# Shaping a nanobody against a BolA family regulator

The target's only tryptophan sat in a helix at the binding site, close to a run of strand residues and several histidines. The protein was a BolA family transcriptional regulator from Alphaproteobacteria, and the binder was a nanobody. All structures and effects here were computed, with no assay behind them.

Target sequence: MNAKIKISTSIEQKLKKEFSPIKLIIQDVSEMHRGHAGFKEGGESHFIIKIKSNFFKNMNKLQIHRSINEVLNEEWANGVHSISIQTEF

Starting nanobody: QVQLVESGGGSVQAGGSLRLSCAASGYIDSIATMGWFRQAPGKEREGVAALNVYQGSTYYADSVKGRFTVSLDNAKNTVYLQMNSLKPEDTALYYCAAGTWQTREPLSPGEYDYWGQGTQVTVSA

Structure prediction before any mutation:
């Protein structure tokens, strides 16, 4: 049976698979956006993603952001409203 | 810290054009979205136009589609709003905004982290 996976779990699985990150932190910050556009009860609308990976070593910031968004195409389609991607932390 | 400074506002007769500029400075490497908002007296601030910095996608309120164009000059870290065929109802204080978020609703003010002080646009009949 194809169970409903939390969007945060799907993001984690996909980013681990594609980028083998040295560090990956995914924060669902949807509650901080209550009352704003895109807020949805139950969360999973607004994410901060902090990721470090050797795959990014020779990429500029534009290339990094585009590659991550391409991997997360389905999550954007399935209810994610906003993502902030941070690669320097 | 990101600082945003708008310029280019002024008075123009209906049917005229203006180009607004917004120069961004400070720690701008994290900015994913830039937008233009406006607020007329007694009204809520509303989204006018926005641009995704990474994908180049542009977004417009229905009331300005076909008349306004948002663009970005990365070399100058400056976003522009070209406003053509201006109408008296376009009269407002226009704000530049920037955020670290890529978002499905780039015309929503809640998605923006930094704001300019605004530049006045007045369109007379």
């Amino acid at each position: 049976m194809n169970a409903k996976i939390k969007i945060s779990t799907s993001i984690e699985q996909k980013l681990k698979k594609e980028f083998s990150p040295i560090k990956l932190i995914i924060q669902d910050v949807s509650e901080m956006h209550r009352g704003h556009a895109g807020f949805k009860e139950g969360g999973e609308s607004h994410f901060i993603i902090k990721i470090k990976s050797n795959f990014f070593k020779n990429m500029n910031k534009l290339q990094i952001h585009r590659s991550i968004n391409e991997v997360l195409n389905e999550e954007w389609a399935n209810g994610v409203h906003s993502i902030s991607i941070q690669t320097e932390f | 810290q990101v600082q945003l400074v708008e310029s280019g506002g002024g008075s123009v007769q209906a049917g005229g054009s203006l180009r607004l500029s917004c120069a961004a400075s400070g720690y701008i490497d994290s900015i994913a979205t830039m937008g233009w908002f406006r607020q007329a007296p007694g009204k809520e601030r509303e989204g006018v136009a926005a641009l995704n910095v990474y994908q180049g996608s542009t977004y417009y309120a229905d009331s300005v589609k076909g008349r306004f164009t948002v663009s970005l000059d990365n070399a100058k870290n400056t976003v522009y709003l070209q406003m053509n065929s201006l109408k008296p109802e376009d009269t407002a204080l226009y704000y530049c905004a920037a955020g670290t978020w890529q978002t499905r609703e780039p015309l929503s003010p809640g998605e923006y982290d930094y704001w300019g002080q605004g530049t006045q646009v007045t369109v007379s009949a």

Numbering runs sequentially along each chain, without an antibody scheme. Target residues are labelled as such, and all others belong to the binder. Each mutant was built on the best design so far, the parent sequence, and compared with it.

## CDR3 on the strand, CDR2 on the helix

Here was the predicted call for T100->G + W101->P + Q102->Y: binding was down. The mutant could not be placed reliably. In the parent, W101 lay against target V29, H33, F47, I48 and S82 to S84, while Q102 hydrogen-bonded to target N69, leaned on target W76 and paired backbones with target I83. Glycine and proline both tend to disfavor strand pairing, which may have mattered.

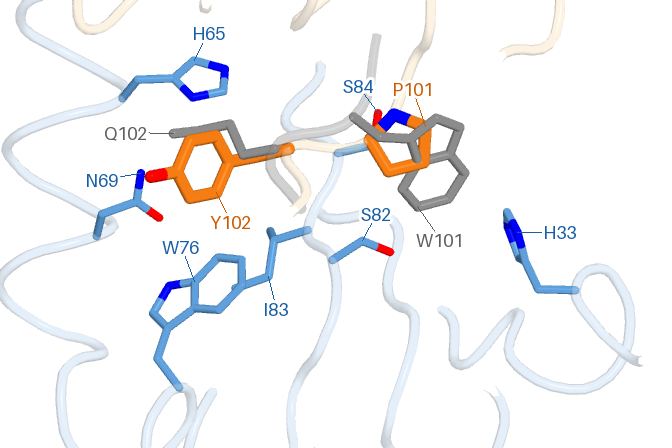
W101->P + Q102->Y near target H33, N69, W76 and I83, with old side chains gray, new ones orange and target residues blue. In every panel, a dashed line is a polar contact in that particular model; only those that persist from model to model count as bonds in the text.

With S30->Y + Y54->R in place, predicted binding fell. S30 had only grazed target K61, while Y54 had covered target L62 and H65 and made a backbone hydrogen bond with target R66. No dependable pose emerged, though arginine might be repelled by this basic helix.

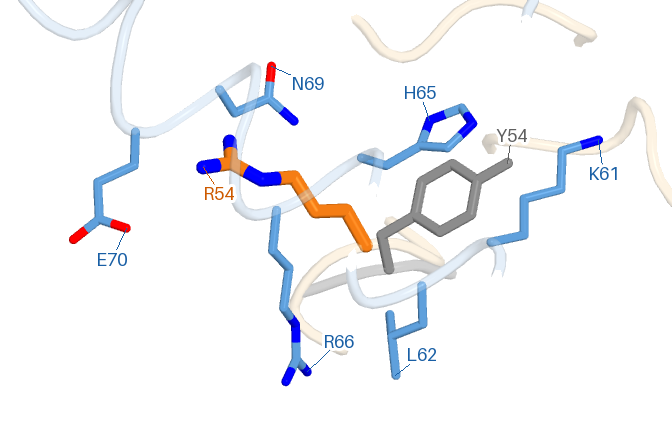
Y54->R laid onto the parent's pose, near target K61, L62, H65 and R66.

The T100->L + W101->F + Q102->V + G110->E mutant looked like a worse binder than the parent in the prediction. Its placement was uncertain. Valine could not supply Q102's side-chain hydrogen bond, but any of these substitutions might have contributed.

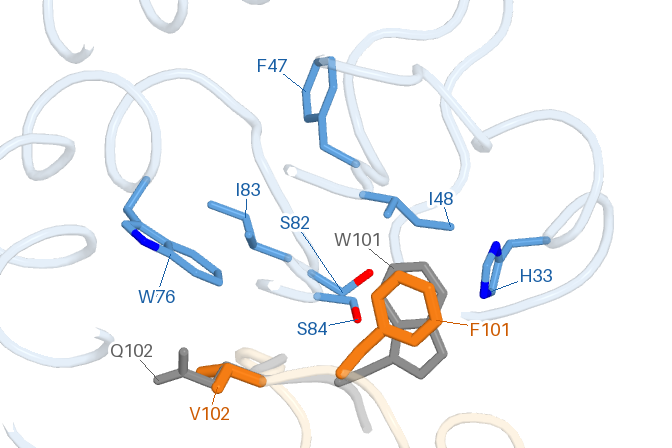
W101->F + Q102->V near target H33, I48, W76 and I83.

For Q102->L + E105->D, the computed call was down, again without a trustworthy pose. Leucine lacked the amide that had bonded to target N69, and aspartate shortened a side chain that had reached target A37 and H81.

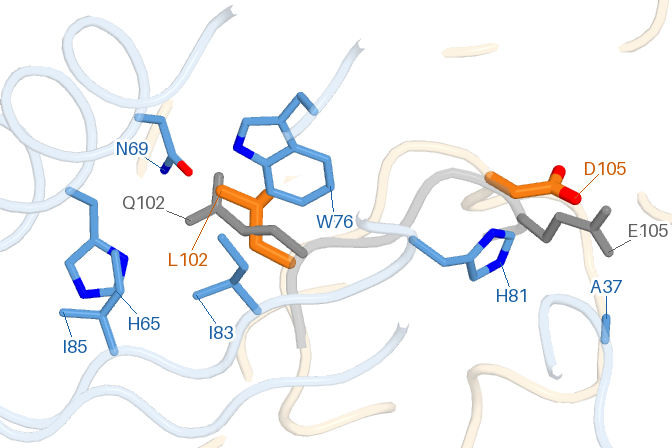
Q102->L + E105->D near target A37, N69, W76 and H81.

With Y54->S + Q102->H + R104->N + S108->V, modelled binding dropped, and the complex was poorly defined. R104 had lain along target W76 and H81 and bonded to the backbones of target W76 and V80. Asparagine was probably too short for that, though its effect was not isolated.

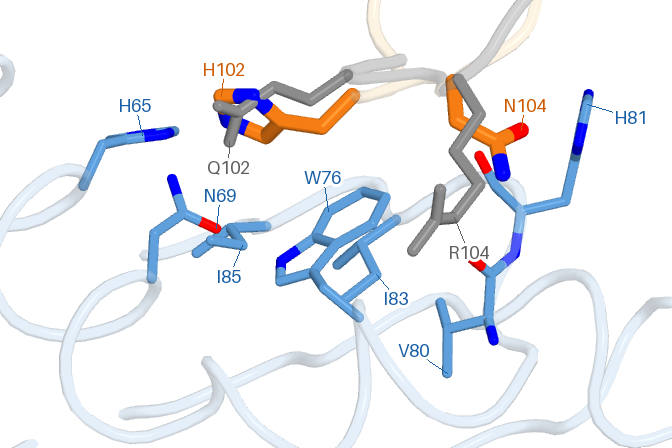
Q102->H + R104->N laid onto the parent's pose, near target N69, W76, V80 and H81.

The T100->R mutant was predicted to bind neither better nor worse than the parent, which stayed. The backbone hydrogen bond with target S84 survived, suggesting that it did not require threonine. Elsewhere, Y54 lost its bond with target R66.

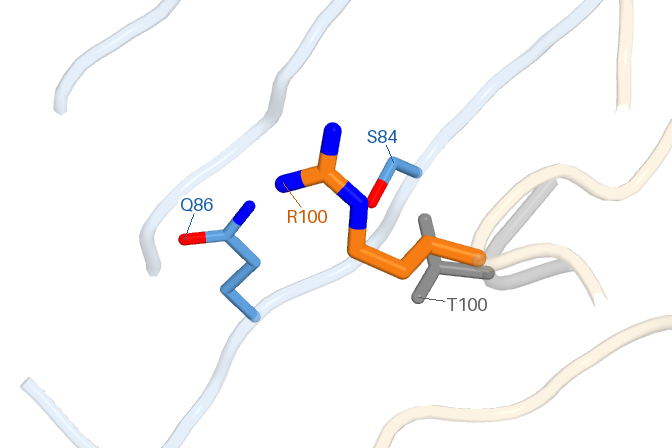
T100->R beside target S84 and Q86.

The predicted call for S30->D + T100->R + W101->F was up, making this the new parent. D30 settled against target Q86, and F101 kept tryptophan's hydrophobic and strand contacts except target F47. The bond from Y54 to target R66 again disappeared. Since T100->R alone had been neutral, the gain probably involved D30, F101 or both.

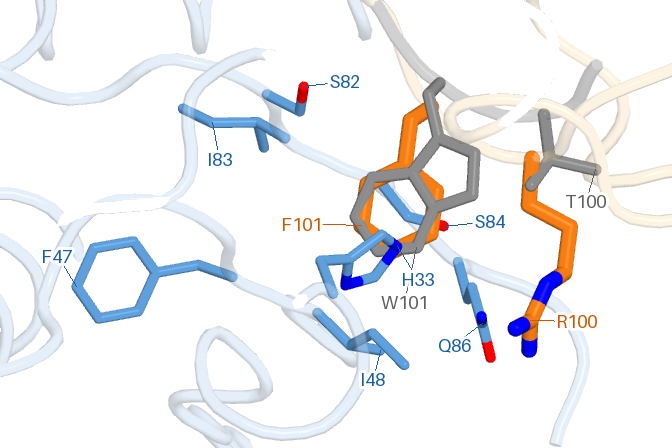
W101->F + T100->R near target H33, I48, S84 and Q86.

## The tryptophan, the strand serine and their surroundings

With I28->T + Q55->L + R104->K + G110->V in place, predicted binding rose, and all were carried forward. K104 reproduced arginine's contacts with target W76, V80 and H81, as another long, positive side chain might. L55 now rested on target R66 and V110 on target H36, where the old residues had hardly touched the target. T28, like I28, made no steady contact. The added nonpolar contact plausibly helped.

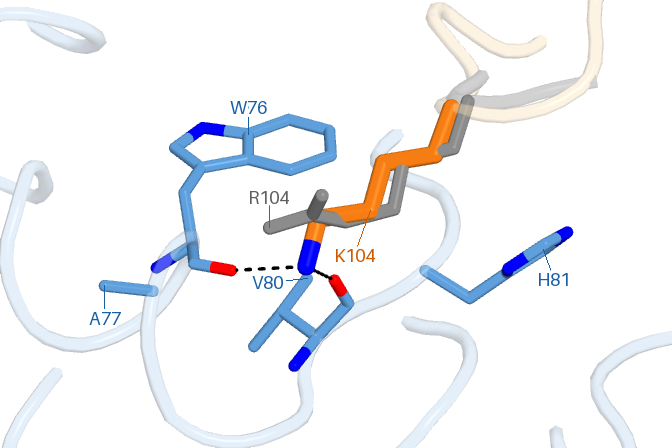
R104->K beside target W76, V80 and H81.

The T103->M mutant looked like a weaker predicted binder than the parent. Threonine had sat against target S82 and hydrogen-bonded to it, whereas methionine only brushed target H81 and S82. Losing the hydroxyl was the likely cost.

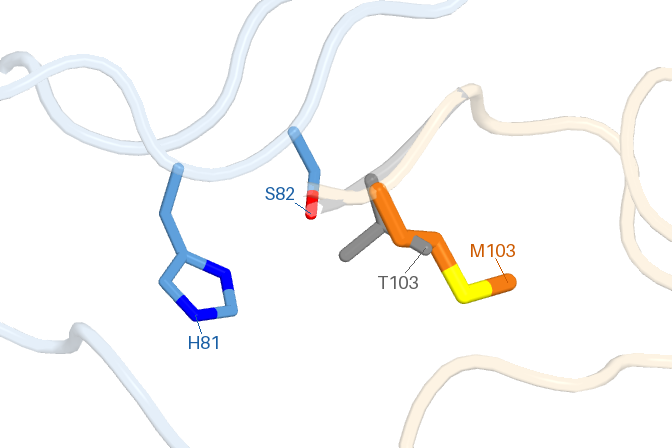
T103->M beside target H81 and S82.

For Y54->T, computed binding was down. Threonine touched target K61, L62 and H65 just as tyrosine had, so the contacts did not explain the drop.

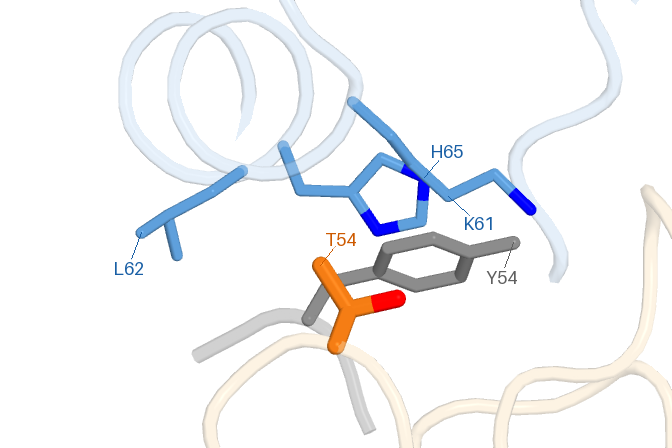
Y54->T against target K61, L62 and H65.

With F101->I + T103->N + E105->D, predicted binding fell sharply, and no reliable pose remained. The substitutions removed the ring lying on target V29 and I48, replaced the hydroxyl facing target S82 and shortened the side chain against target H81. Their costs could not be separated.

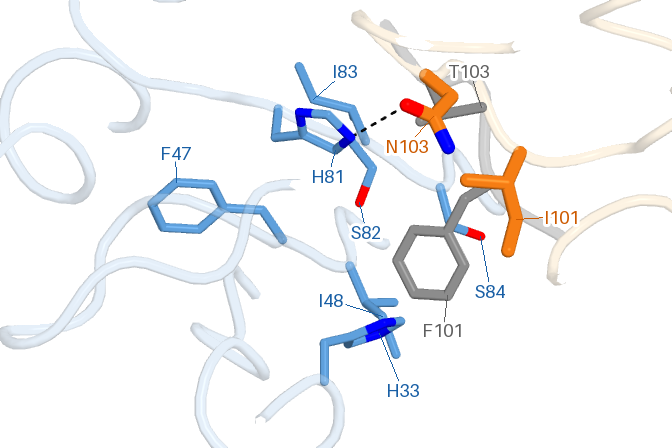
F101->I + T103->N near target I48, H81, S82 and I83.

The F101->Q mutant was predicted to be a far worse binder than the parent. Glutamine still met target S82, I83 and S84 but lost target V29 and I48, and T103 lost its hydrogen bond to target S82. A large nonpolar ring apparently both covered the hydrophobic patch and steadied the neighboring loop.

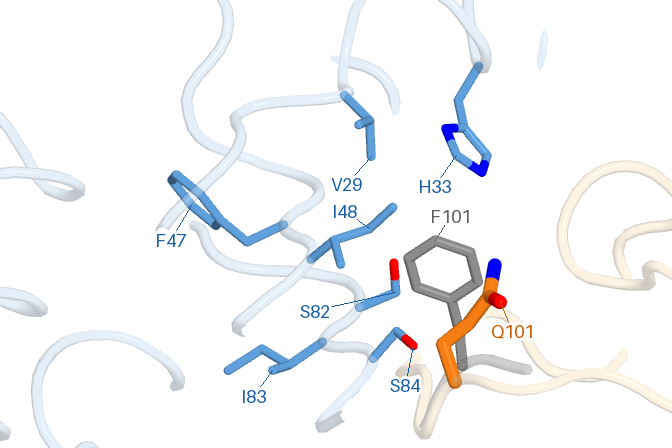
F101->Q near target V29, I48 and S82 to S84.

## The basic helix and the target's C-terminus

The modelled call for Y27->N + Y54->Q + Q102->V was far down, with the binder's position unresolved. Y27 had only skimmed target E88, so changing the helix contact at 54 or removing the amide at 102 seemed likelier causes.

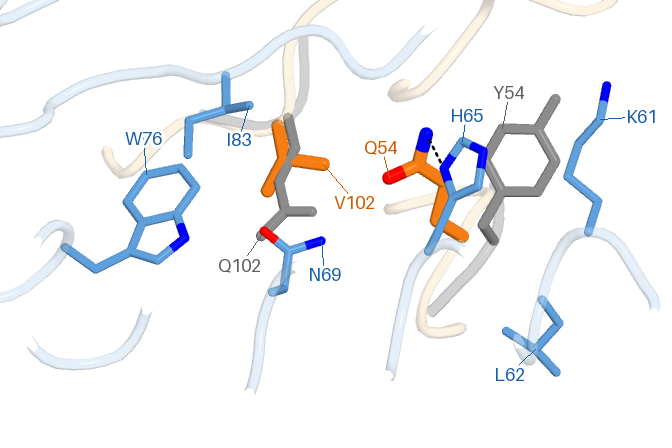
Q102->V + Y54->Q near target L62, H65, N69 and W76.

With Y54->V + T103->S in place, predicted binding rose, and this became the parent. V54 kept target K61 and H65 but let go of target L62. S103 retained the hydrogen bond to target S82 with less bulk, and D29 came to rest against target E88. The contacts did not reveal which substitution helped, or why valine fared differently from the similarly sized threonine at 54.

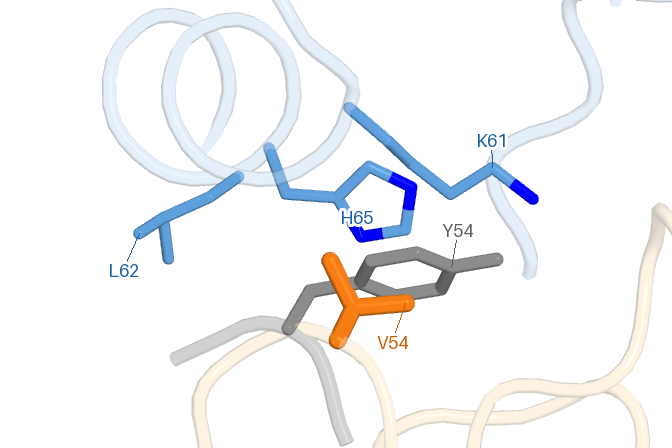
Y54->V against target K61, L62 and H65.

The D29->S + L55->W + S103->T mutant looked far worse than the parent in predicted binding. S29 removed a negative charge near target E88 but lost the backbone hydrogen bond with target K61. W55 pressed on target R66, which L55 had by now only grazed, and T103 touched target S82 without bonding. V54 gained a backbone bond with target R66 but left target K61, and F101 lost target H33. The bulky tryptophan may have shifted the binder.

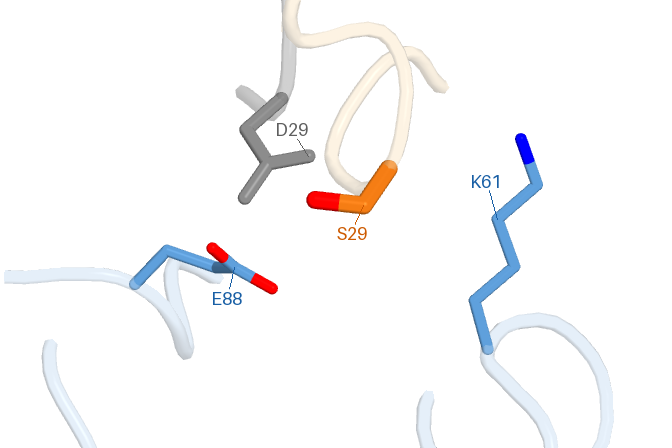
D29->S near target K61 and E88.

For V54->F + L55->I + R100->Y + S103->T, the predicted call was flat, so the parent stayed. F54 added target L62 and a backbone bond with target R66, I55 made little contact, and T103 held the bond to target S82. D30 gained a hydrogen bond to target H65. However, the backbone bonds from position 100 to target S84 and from D29 to target K61 vanished. Gains and losses may have cancelled.

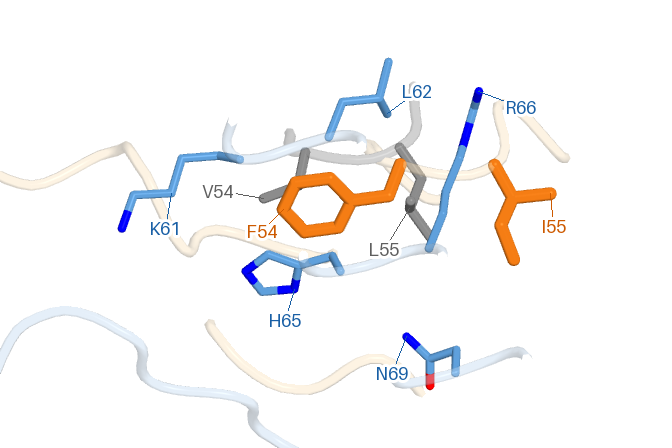
V54->F + L55->I near target K61, L62, H65 and R66.

With Q102->Y + S103->T, computed binding fell steeply. Y102 kept target W76 and the backbone pairing with target I83, but traded the hydrogen bond to target N69 for one to target H65 and also reached target I85. V54 lost target K61 and H65. Since T103 kept its bond to target S82, crowding by the tyrosine ring was the likelier explanation.

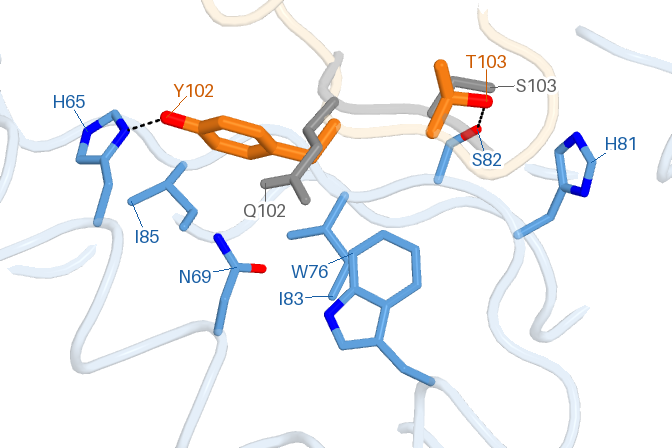
Q102->Y + S103->T near target H65, N69, W76 and S82.

The D29->K mutant looked like a better predicted binder than the parent and replaced it. Aspartate had held a negative charge close to target E88. Lysine formed a salt bridge with that residue and hydrogen-bonded to its backbone, while preserving the backbone bond with target K61. Turning repulsion into attraction most likely explained the gain.

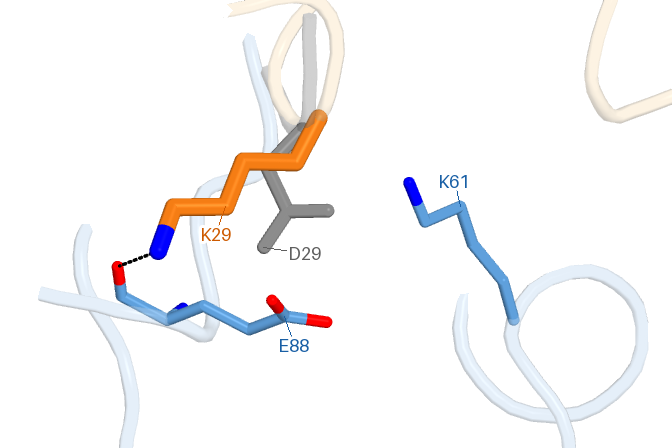
D29->K near target K61 and E88.

The predicted call for K29->D + D30->S + K104->R was far down. D29 gave up the salt bridge with target E88, S30 lost target Q86, and R104 kept most of lysine's contacts but missed the backbone of target V80. Undoing the lysine at 29 probably accounted for part of the loss.

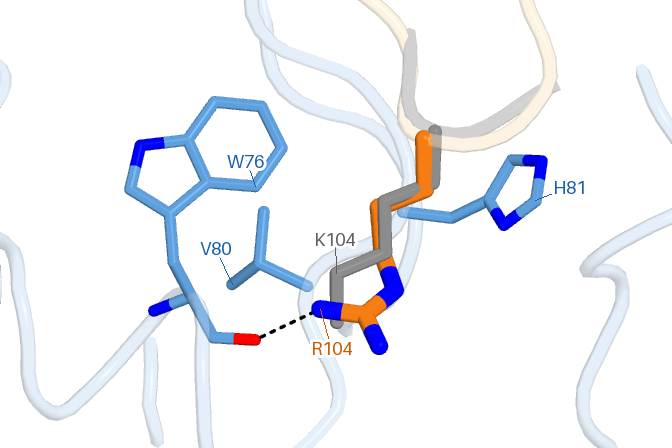
K104->R beside target W76, V80 and H81.

## The whole interface

The best design was the D29->K mutant, which also carried I28->T + S30->D + Y54->V + Q55->L + T100->R + W101->F + T103->S + R104->K + G110->V. It was predicted to bind far better than the starting nanobody, with a confidently modelled interface.

Final sequence: QVQLVESGGGSVQAGGSLRLSCAASGYTKDIATMGWFRQAPGKEREGVAALNVVLGSTYYADSVKGRFTVSLDNAKNTVYLQMNSLKPEDTALYYCAAGRFQSKEPLSPVEYDYWGQGTQVTVSA

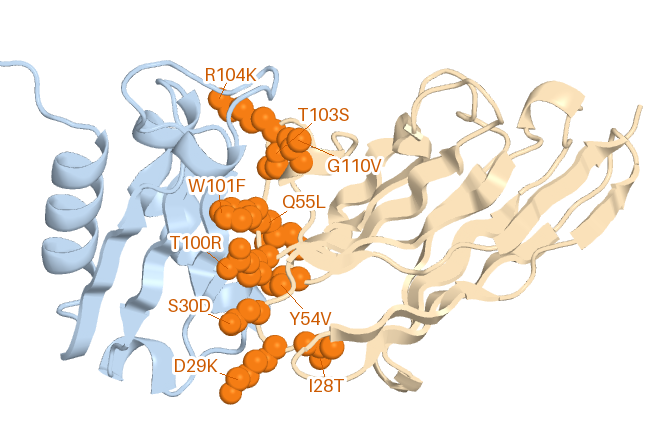
The final complex, with the target pale blue, the binder pale orange and side chains that differ from the start as orange spheres.

The predictions favored a CDR3 running along target H81 to S84, with backbone pairing at 102 and 104. Its side chains were an aromatic at 101 over target V29 and I48, glutamine at 102 for target N69, a small hydroxyl at 103 for target S82, and a long, positive residue at 104 beside target W76. Position 100 tolerated threonine or arginine. Further along, E105, S108, V110 and E111 gathered around target H36.

Outside CDR3, the predictions favored lysine at 29 opposite target E88. Aspartate at 30 near target Q86 and valine at 54 against target K61 and H65 also belonged to the best design, though neither was tested alone.

The substitutions to avoid, by these predictions, were glutamine at 101, methionine at 103, threonine at 54 and an acid at 29 facing target E88. Every mutant that replaced Q102 also fared worse, although each carried other substitutions too.